Designing an antibody Fv against a helical chemotaxis protein

How do you grip a helical surface where acids and bases crowd around a few greasy side chains? A binder must cover the nonpolar patches while finding partners for the polar groups it takes out of water. Our target is a methyl-accepting chemotaxis protein from Rhodomicrobium, possibly just one domain of it. Every structure and outcome here is a model's prediction, plausible but untested by experiment.

The target: MPMKLTVADLKSLKALLRYARELIDDAANTSRAADDTARHIRLRSLSRQVDDELDSLAQSLAAAERAAKS

The starting Fv: VH: QVQLQESGPGLVKPSETLSLTCTVSGGLDVTSFYSWIRQPPGKGLEWIGYIFVGRITKYNPSLKSRVTISVDTAKNQFSLNLNSVTAADTAVYYCARREPDDSSTHSLYLGSEVWGQGTPVTVSS VL: DIVMTQSPLSLPVTPGEPASMSCRSSQSVLSFNSRRRLDWYLQKPGQSPQLLIYLVSNRASGVSDRFSGSGSGTNFTLKISRVEAEDVGVYYCMQSLPRSYTFGPGTKVDIK

Here is the predicted structure of the unmutated complex.
Amino acid sequence: MPMKLTVADLKSLKALLRYARELIDDAANTSRAADDTARHIRLRSLSRQVDDELDSLAQSLAAAERAAKS
Amino acid sequence: QVQLQESGPGLVKPSETLSLTCTVSGGLDVTSFYSWIRQPPGKGLEWIGYIFVGRITKYNPSLKSRVTISVDTAKNQFSLNLNSVTAADTAVYYCARREPDDSSTHSLYLGSEVWGQGTPVTVSS
Amino acid sequence: DIVMTQSPLSLPVTPGEPASMSCRSSQSVLSFNSRRRLDWYLQKPGQSPQLLIYLVSNRASGVSDRFSGSGSGTNFTLKISRVEAEDVGVYYCMQSLPRSYTFGPGTKVDIK
């Protein structure tokens, strides 16, 4: 049985992952400025994986908010 | 309404540590960014650093070796320690809170920002 | 470090007329979604700074629609459509990438 995450937990995870994504994007921008195209591409791919998790968290947060109202 | 108030000594001797505290009415929000900024007399603003989620810090590279920012959630405070001060560290010191805007799933936007009134600090023998 | 520059450093203005000032970053301030992390602040005489514009063009809560921001590449502009006496102060741009923040030197706006 999975441990349930609260609305507050999900908001904290979302905040942390948004921050992490911004750092990855910053590193990707640095790689592009240095003309390191291969690293830029790899870092953009990592950023996309974080976006996928943020989409999953958005679904979980919506569900948790509905449950809190009942 | 959230209010921020800086406190600490107004006079610090060279080579000593400057310690300031910012008290946040209504408490610390772990999703917000808590910053220290300073302004030397007659000069522009200089960002010192921030703390996020009570433990993730970023510092101005020119100050990084001397700066520590920390939180005390029980007292609703965050603090600045600046080591080994000189006359160049004389400034008005501000604390500020920046709240992420939750309008995007993926992006971290600033939503609103509150500043303290500032506290003057002089570094002098 | 990202160096921020502003021009002019001093901007005399006439009430009722438009005003414009510029900010430039030494490198990209781009974040995901092609947004640029460039903010504008006003520090009125004797006051703490206040946020005017975030992410290039978004007005902060309570900021008059006389203020607008724009940008292209590493060049950014703040415009005041009609200057009022209360607009006097120093305007700072700031890059707000998460790794570190950097203020520009400021544009001092004064009534002629």

Binder residues carry HC or LC, for heavy or light chain, and all others belong to the target. Numbering is sequential along each chain. At the start, HC CDR1 and CDR2 meet Ala15, Leu16 and Tyr19, HC CDR3 reaches from Arg18 to the helix bearing Asp51 and Asp55, and the LC faces Glu22, Asp25 and Asp26. Each mutant is built on the incumbent, the best design to that point, and compared with it.

We begin with HC p.Tyr50Thr + HC p.His106Asp + LC p.Phe32Asp. The tyrosine hydrogen-bonds to Tyr19, the histidine to Arg21 and Asp55, and the phenylalanine lies against Arg21, Asp25 and Arg44. The mutant ranks far worse. The model cannot place it reliably, but both new carboxylates replace residues near target aspartates, so repulsion is plausible.

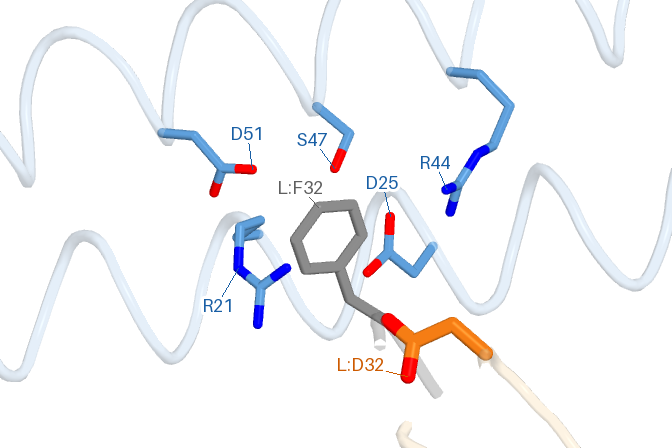
LC p.Phe32Asp overlaid on the earlier pose near Arg21, Asp25 and Arg44, with the old side chain gray, the new one orange and target residues blue. The close-ups each come from a single predicted structure, whose polar contacts are dashed; the text goes by what most predictions agree on, which may be fewer bonds.

Now take HC p.Ser107Thr + LC p.Leu30Pro + LC p.Pro98Ser. The serine grazes Arg18, Arg21 and Glu22, the leucine makes a backbone hydrogen bond with Asn29, and the proline rests against Tyr19 and Glu22. This is predicted to be deleterious. Again no trustworthy pose emerges, though moving prolines in and out of loops may alter their shape.

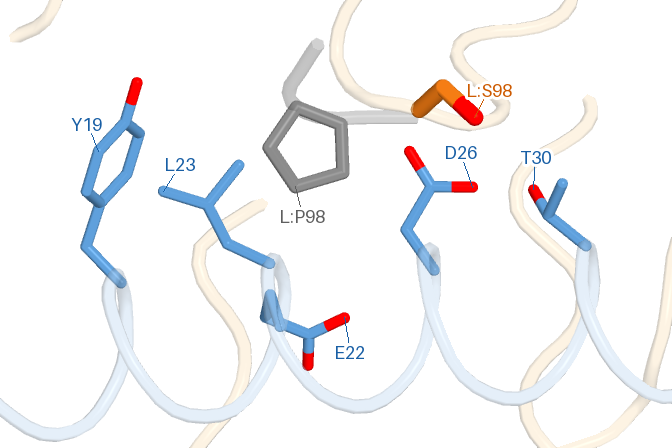
LC p.Pro98Ser overlaid on the earlier pose, near Tyr19, Glu22 and Leu23.

In HC p.Val30Ser + HC p.Val53Asn + LC p.Arg37Lys, the first valine brushes Ser12, the second touches Leu16, and the arginine pairs with Glu22. The edits are predicted to boost binding, and this mutant becomes the incumbent. HC Asn53 keeps Leu16 and adds a hydrogen bond to Ser12, HC Ser30 lightly meets Ser12 and Ala15, and LC Lys37 preserves the salt bridge. Polar groups probably suit the Ser12 hydroxyl, although the three edits share the credit.

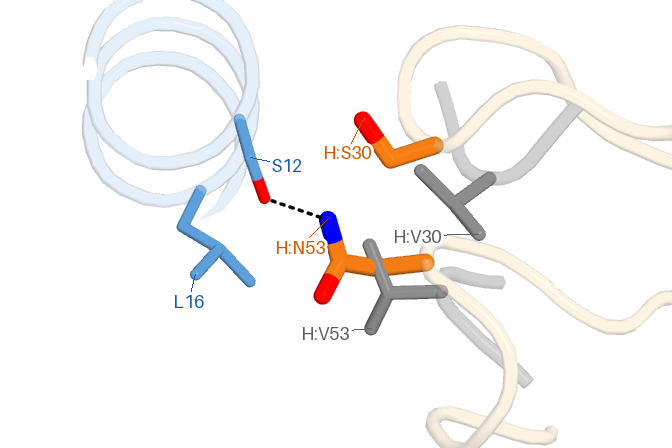
HC p.Val53Asn and HC p.Val30Ser, with Ser12 and Leu16.

HC p.Phe33Leu + HC p.Lys58Glu changes two neighbors of Tyr19, a ring that lies against it and a lysine that just reaches it. The pair ranks worse. HC Leu33 loses its hold and HC Glu58 remains marginal, suggesting that leucine cannot supply the same flat surface.

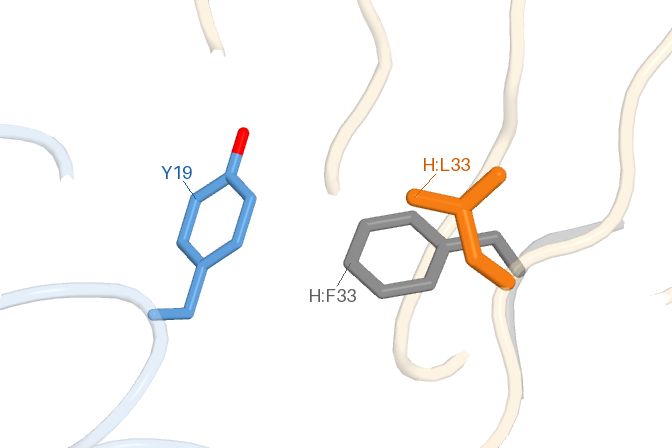
HC p.Phe33Leu, with Tyr19.

HC p.Phe52Tyr + HC p.Ser107Tyr replaces a ring covering Ala15 and Tyr19 and a serine that now has a backbone hydrogen bond with Arg18. The predicted effect is neutral, and the incumbent stays. Both tyrosines keep those contacts, HC Tyr52 adding a bond to the Ala15 backbone and HC Tyr107 leaning on Arg21. Losses elsewhere, including the bond from HC Ser104 to Arg18, may offset the gains.

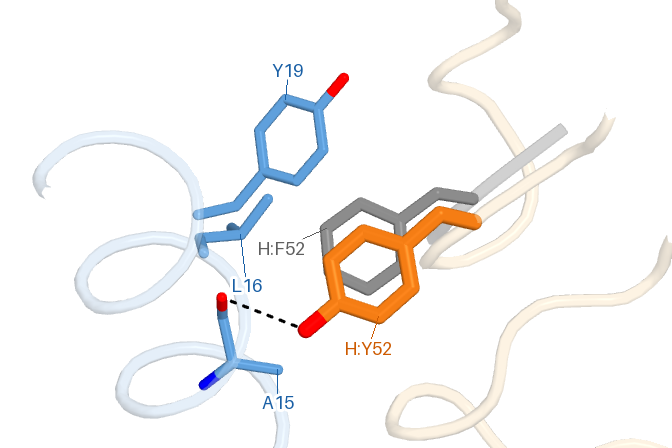
HC p.Phe52Tyr, with Ala15, Leu16 and Tyr19.

With HC p.Ser104Lys + LC p.Arg99Lys, we alter that serine and an arginine salt-bridged to Asp26. Predicted binding diminishes. HC Lys104 finds no lasting partner, LC Lys99 only skims Asp26, and HC CDR3 loses packing against Asp51 and Leu54. A lysine may be unwelcome so near the basic Arg18.

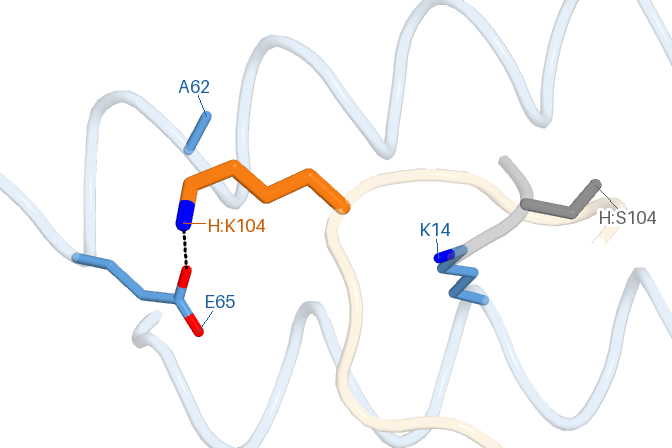
HC p.Ser104Lys near Lys14, Ala62 and Glu65, with the old binder overlaid on the new pose.

Consider HC p.Lys58Arg + LC p.Arg35Asn, where the lysine hardly reaches Tyr19 and the arginine has no regular target contact. These are predicted to stabilize the complex, and both are carried into a new incumbent. HC Arg58 hydrogen-bonds to Tyr19, plausibly through its longer reach, while HC Asp102 and HC His106 gain bonds to Lys14 and Arg21. LC Asn35 stays off the target, so any contribution it makes is probably indirect.

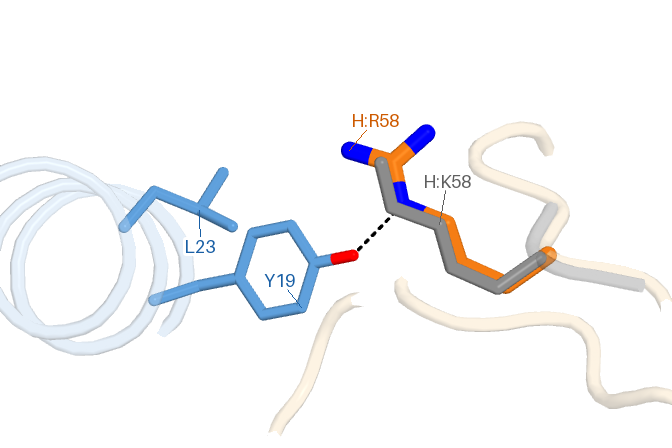
HC p.Lys58Arg, with Tyr19 and Leu23.

HC p.Thr105Gly + LC p.Asn35Arg restores that arginine at a noncontacting position and removes a threonine that touches Leu54 and makes a backbone bond with Arg21. The incumbent ranks better than this mutant. Neither new residue engages the target, and HC CDR3 loses bonds to Lys14, Arg18 and Arg21. Glycine may loosen the loop, though the reversal could also matter.

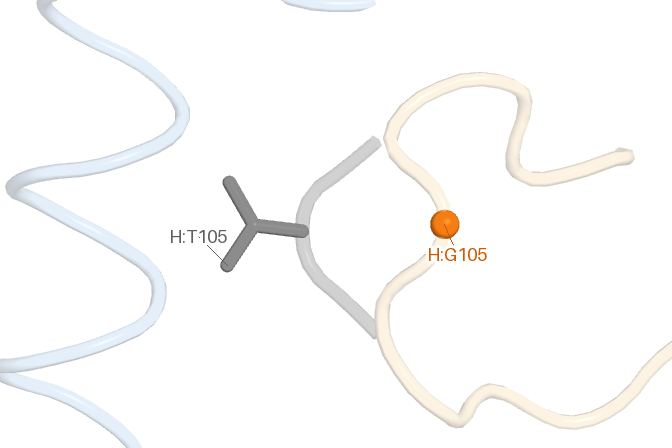
HC p.Thr105Gly, with the old binder overlaid on the new pose and no target residue near enough to draw.

In HC p.Ile56Ala + HC p.Ser107Arg + LC p.Phe32Tyr, the old residues contact Tyr19, Arg18, and Arg21 with Asp25, respectively. The combination is predicted to be strongly deleterious. HC Ala56 still touches Tyr19 and LC Tyr32 trades Asp25 for a hydrogen bond to Asp51, but HC Arg107 only grazes Arg18, and HC Arg58 loses its bond to Tyr19. Placing arginine beside arginine is one likely cost.

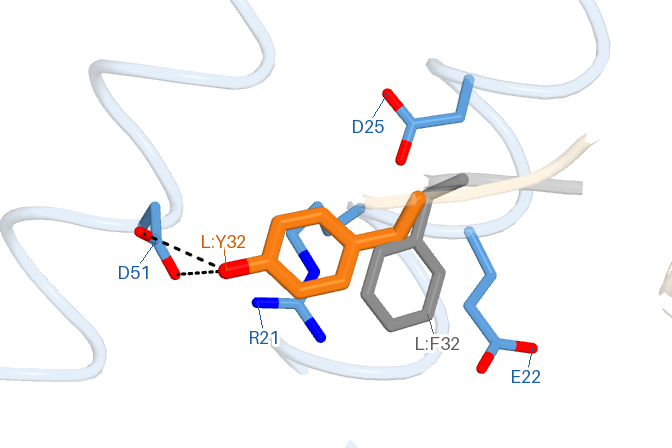
LC p.Phe32Tyr, with Arg21, Glu22, Asp25 and Asp51.

HC p.Glu99Asp + LC p.Arg99Phe shortens an acid with no stable target contact and removes the arginine paired with Asp26. The ranking is essentially unchanged, so neither edit is kept. HC Asp99 remains unengaged, while LC Phe99 settles against Tyr19 and Leu23. Nonpolar packing may be compensating for the lost salt bridge.

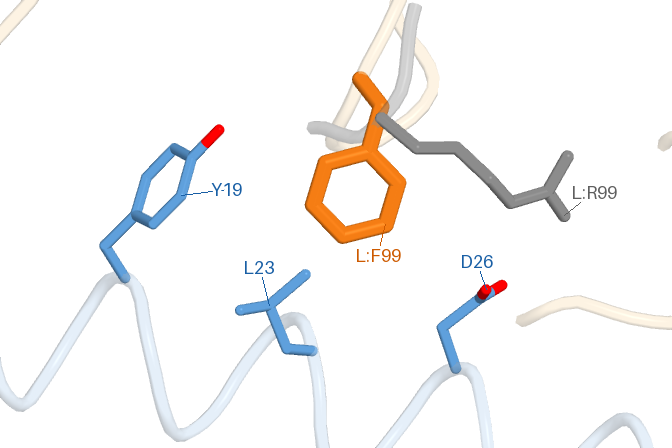
LC p.Arg99Phe, with Tyr19, Leu23 and Asp26.

HC p.Phe52Trp + HC p.Thr105Trp enlarges the ring over Ala15 and Tyr19 and the threonine at Arg21 and Leu54. The model predicts a large destabilization. HC Trp52 adds Leu16, and HC Trp105 spreads over Lys14, Leu57, Ala58 and Leu61. Yet HC Thr31 loses Lys11 and Ala15, and HC Asn53 loses Ser12, so the bulk seems to displace established contacts.

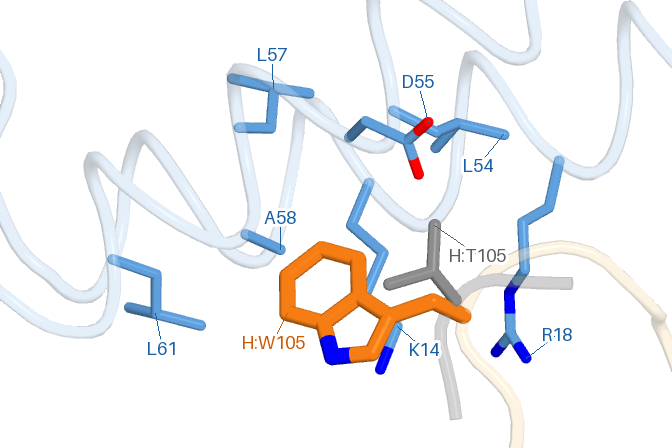
HC p.Thr105Trp, with Lys14, Leu54, Leu57, Ala58 and Leu61.

Next comes HC p.Thr31Trp + LC p.Phe32Glu, replacing a threonine against Lys11 and Ala15 and the ring against Arg21 and Asp25. It ranks worse. HC Trp31 retains only Lys11, and LC Glu32 forms a salt bridge with Arg44 but leaves Arg21. Its charge also sits against Asp25, which may cancel the benefit.

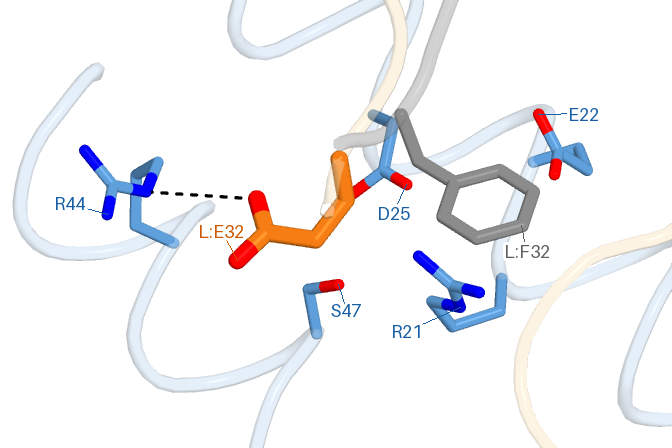
LC p.Phe32Glu, with Arg21, Asp25 and Arg44.

HC p.Phe33Lys + LC p.Pro98Gly changes two residues bordering Tyr19, the proline also touching Glu22 and Leu23. Binding is predicted to diminish sharply. HC Lys33 stays on Tyr19 and pairs with Glu22, but LC Gly98 falls out of contact and HC CDR3 loses bonds to Lys14 and Arg18. A new salt bridge apparently cannot replace the fit of these rigid rings.

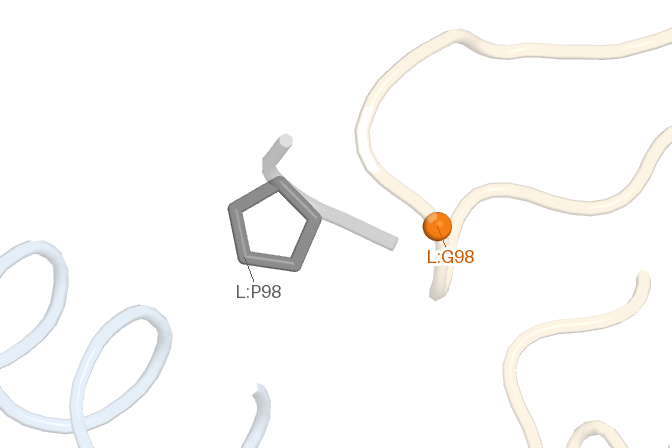
LC p.Pro98Gly, with the old binder overlaid on the new pose and no target residue within drawing range.

For HC p.Ile56Met + LC p.Arg99Asn, the outgoing isoleucine touches Tyr19 and the arginine pairs with Asp26. The predicted effect is deleterious. HC Met56 reaches both Leu16 and Tyr19, while LC Asn99 scarcely meets Asp26. Unlike phenylalanine, asparagine offers no packing in exchange for the salt bridge, which may explain the decline.

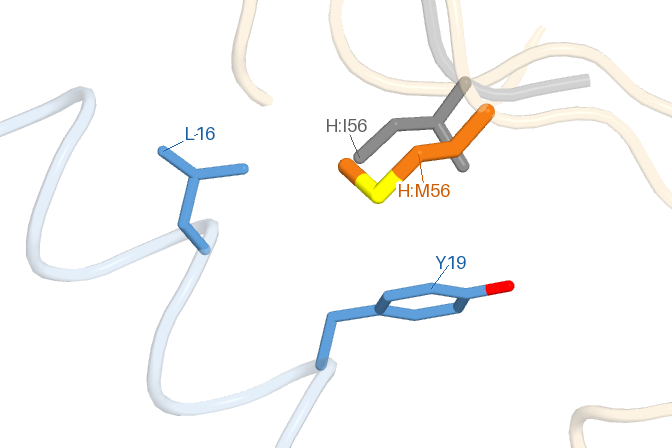
HC p.Ile56Met, with Leu16 and Tyr19.

LC p.Asn33Ser + LC p.Lys37Val swaps an asparagine that brushes Asp25 and the lysine paired with Glu22. This mutant ranks below the incumbent. LC Ser33 is just as peripheral, and LC Val37 does not engage the target, making the missing charge pair the likelier cause.

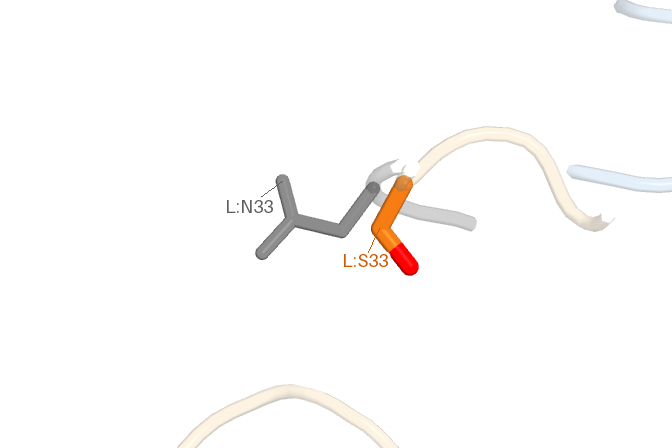
LC p.Asn33Ser, with no target residue close enough to show.

HC p.Thr105Ile + HC p.His106Arg + HC p.Ser107Gly rewrites a stretch of CDR3. The threonine contacts Arg21 and Leu54, the histidine hydrogen-bonds to Arg21, Asp51 and Asp55, and the serine bonds with Arg18. The complex is predicted to be greatly destabilized. None of the replacements holds the target, even arginine with its appeal to aspartates, so loop geometry probably matters more than charge alone.

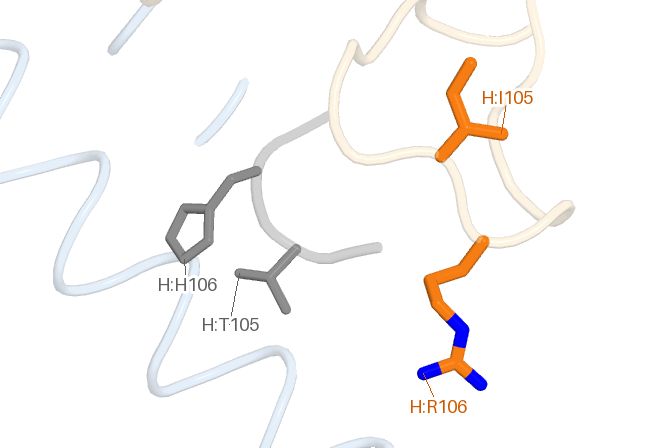
HC p.His106Arg and HC p.Thr105Ile, with the old binder overlaid on the new pose and no target residue near enough to draw.

In HC p.Thr31Glu + HC p.Phe33Tyr + LC p.Ser31Asn, the threonine touches Lys11 and Ala15, the ring touches Tyr19, and the serine hydrogen-bonds to Glu22. The result ranks worse. Both HC replacements keep their partners, but LC Asn31 trades Glu22 for Asp25. The pose shifts and HC CDR3 loses contacts with Lys14, Arg18 and Leu54, though it is unclear which edit drives this.

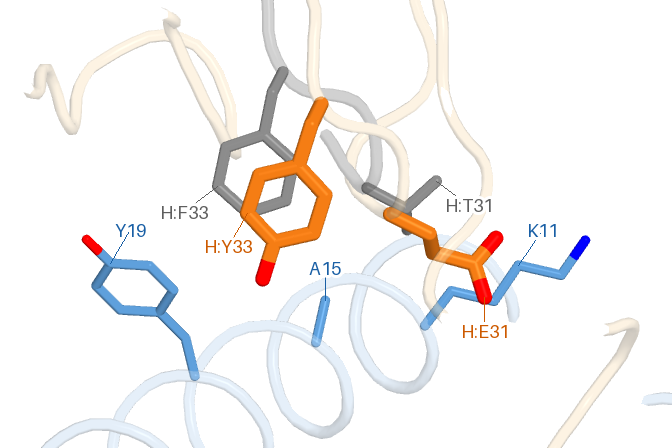
HC p.Thr31Glu and HC p.Phe33Tyr, with Lys11, Ala15 and Tyr19.

HC p.Phe33Asp + LC p.Phe32Trp replaces the rings against Tyr19 and against Arg21 and Asp25. A large loss of binding is predicted. LC Trp32 hydrogen-bonds to Asp25 and Ser47 and touches Arg44 and Arg48, but HC Asp33 disengages, and HC CDR3 loses bonds to Lys14 and Arg18. Extra contact at the edge seems unable to repay losses at the center.

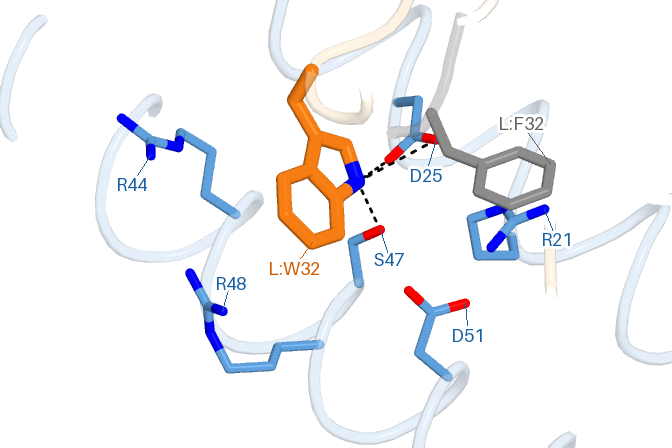
LC p.Phe32Trp near Arg21, Asp25, Arg44 and Ser47, with the old binder overlaid on the new pose.

The best design overall is therefore the seventh mutant, carrying HC p.Val30Ser + HC p.Val53Asn + HC p.Lys58Arg + LC p.Arg35Asn + LC p.Arg37Lys. It ranks far better than the start, and its modelled interface has moderate confidence.

Its sequence: VH: QVQLQESGPGLVKPSETLSLTCTVSGGLDSTSFYSWIRQPPGKGLEWIGYIFNGRITRYNPSLKSRVTISVDTAKNQFSLNLNSVTAADTAVYYCARREPDDSSTHSLYLGSEVWGQGTPVTVSS VL: DIVMTQSPLSLPVTPGEPASMSCRSSQSVLSFNSNRKLDWYLQKPGQSPQLLIYLVSNRASGVSDRFSGSGSGTNFTLKISRVEAEDVGVYYCMQSLPRSYTFGPGTKVDIK

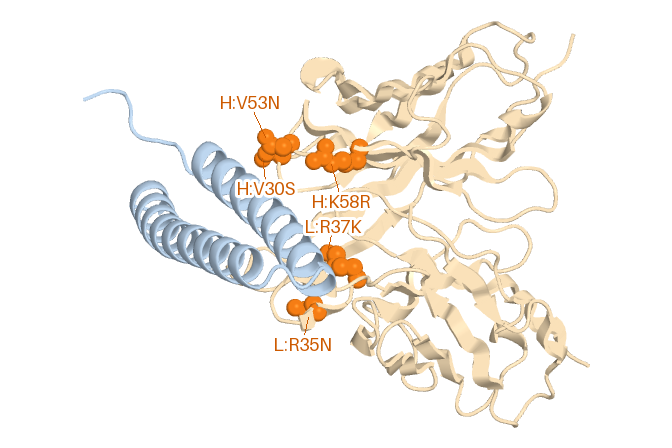
The whole final complex, with the target pale blue, the binder pale orange and side chains that differ from the start as orange spheres.

So what does this target want? Since edits always come in groups, each preference is an inference. The predictions favor surrounding Tyr19 with HC Phe33, phenylalanine or tyrosine at HC 52, HC Ile56 and LC Pro98, with hydrogen bonds from HC Tyr50 and HC Arg58. They favor small polar residues near Ser12, notably HC Asn53, a positive charge at LC 37 for Glu22, and LC Phe32 against Arg21 and Asp25. LC 99 appears to accept either arginine for Asp26 or phenylalanine for Tyr19 and Leu23.

They also favor keeping HC Ser104, HC Thr105 and HC His106, which help the loop span from Arg18 and Arg21 to Asp51, Leu54 and Asp55. They disfavor like charges side by side, glycine in the contact loops, and tryptophans that gain new surface at the expense of the existing fit.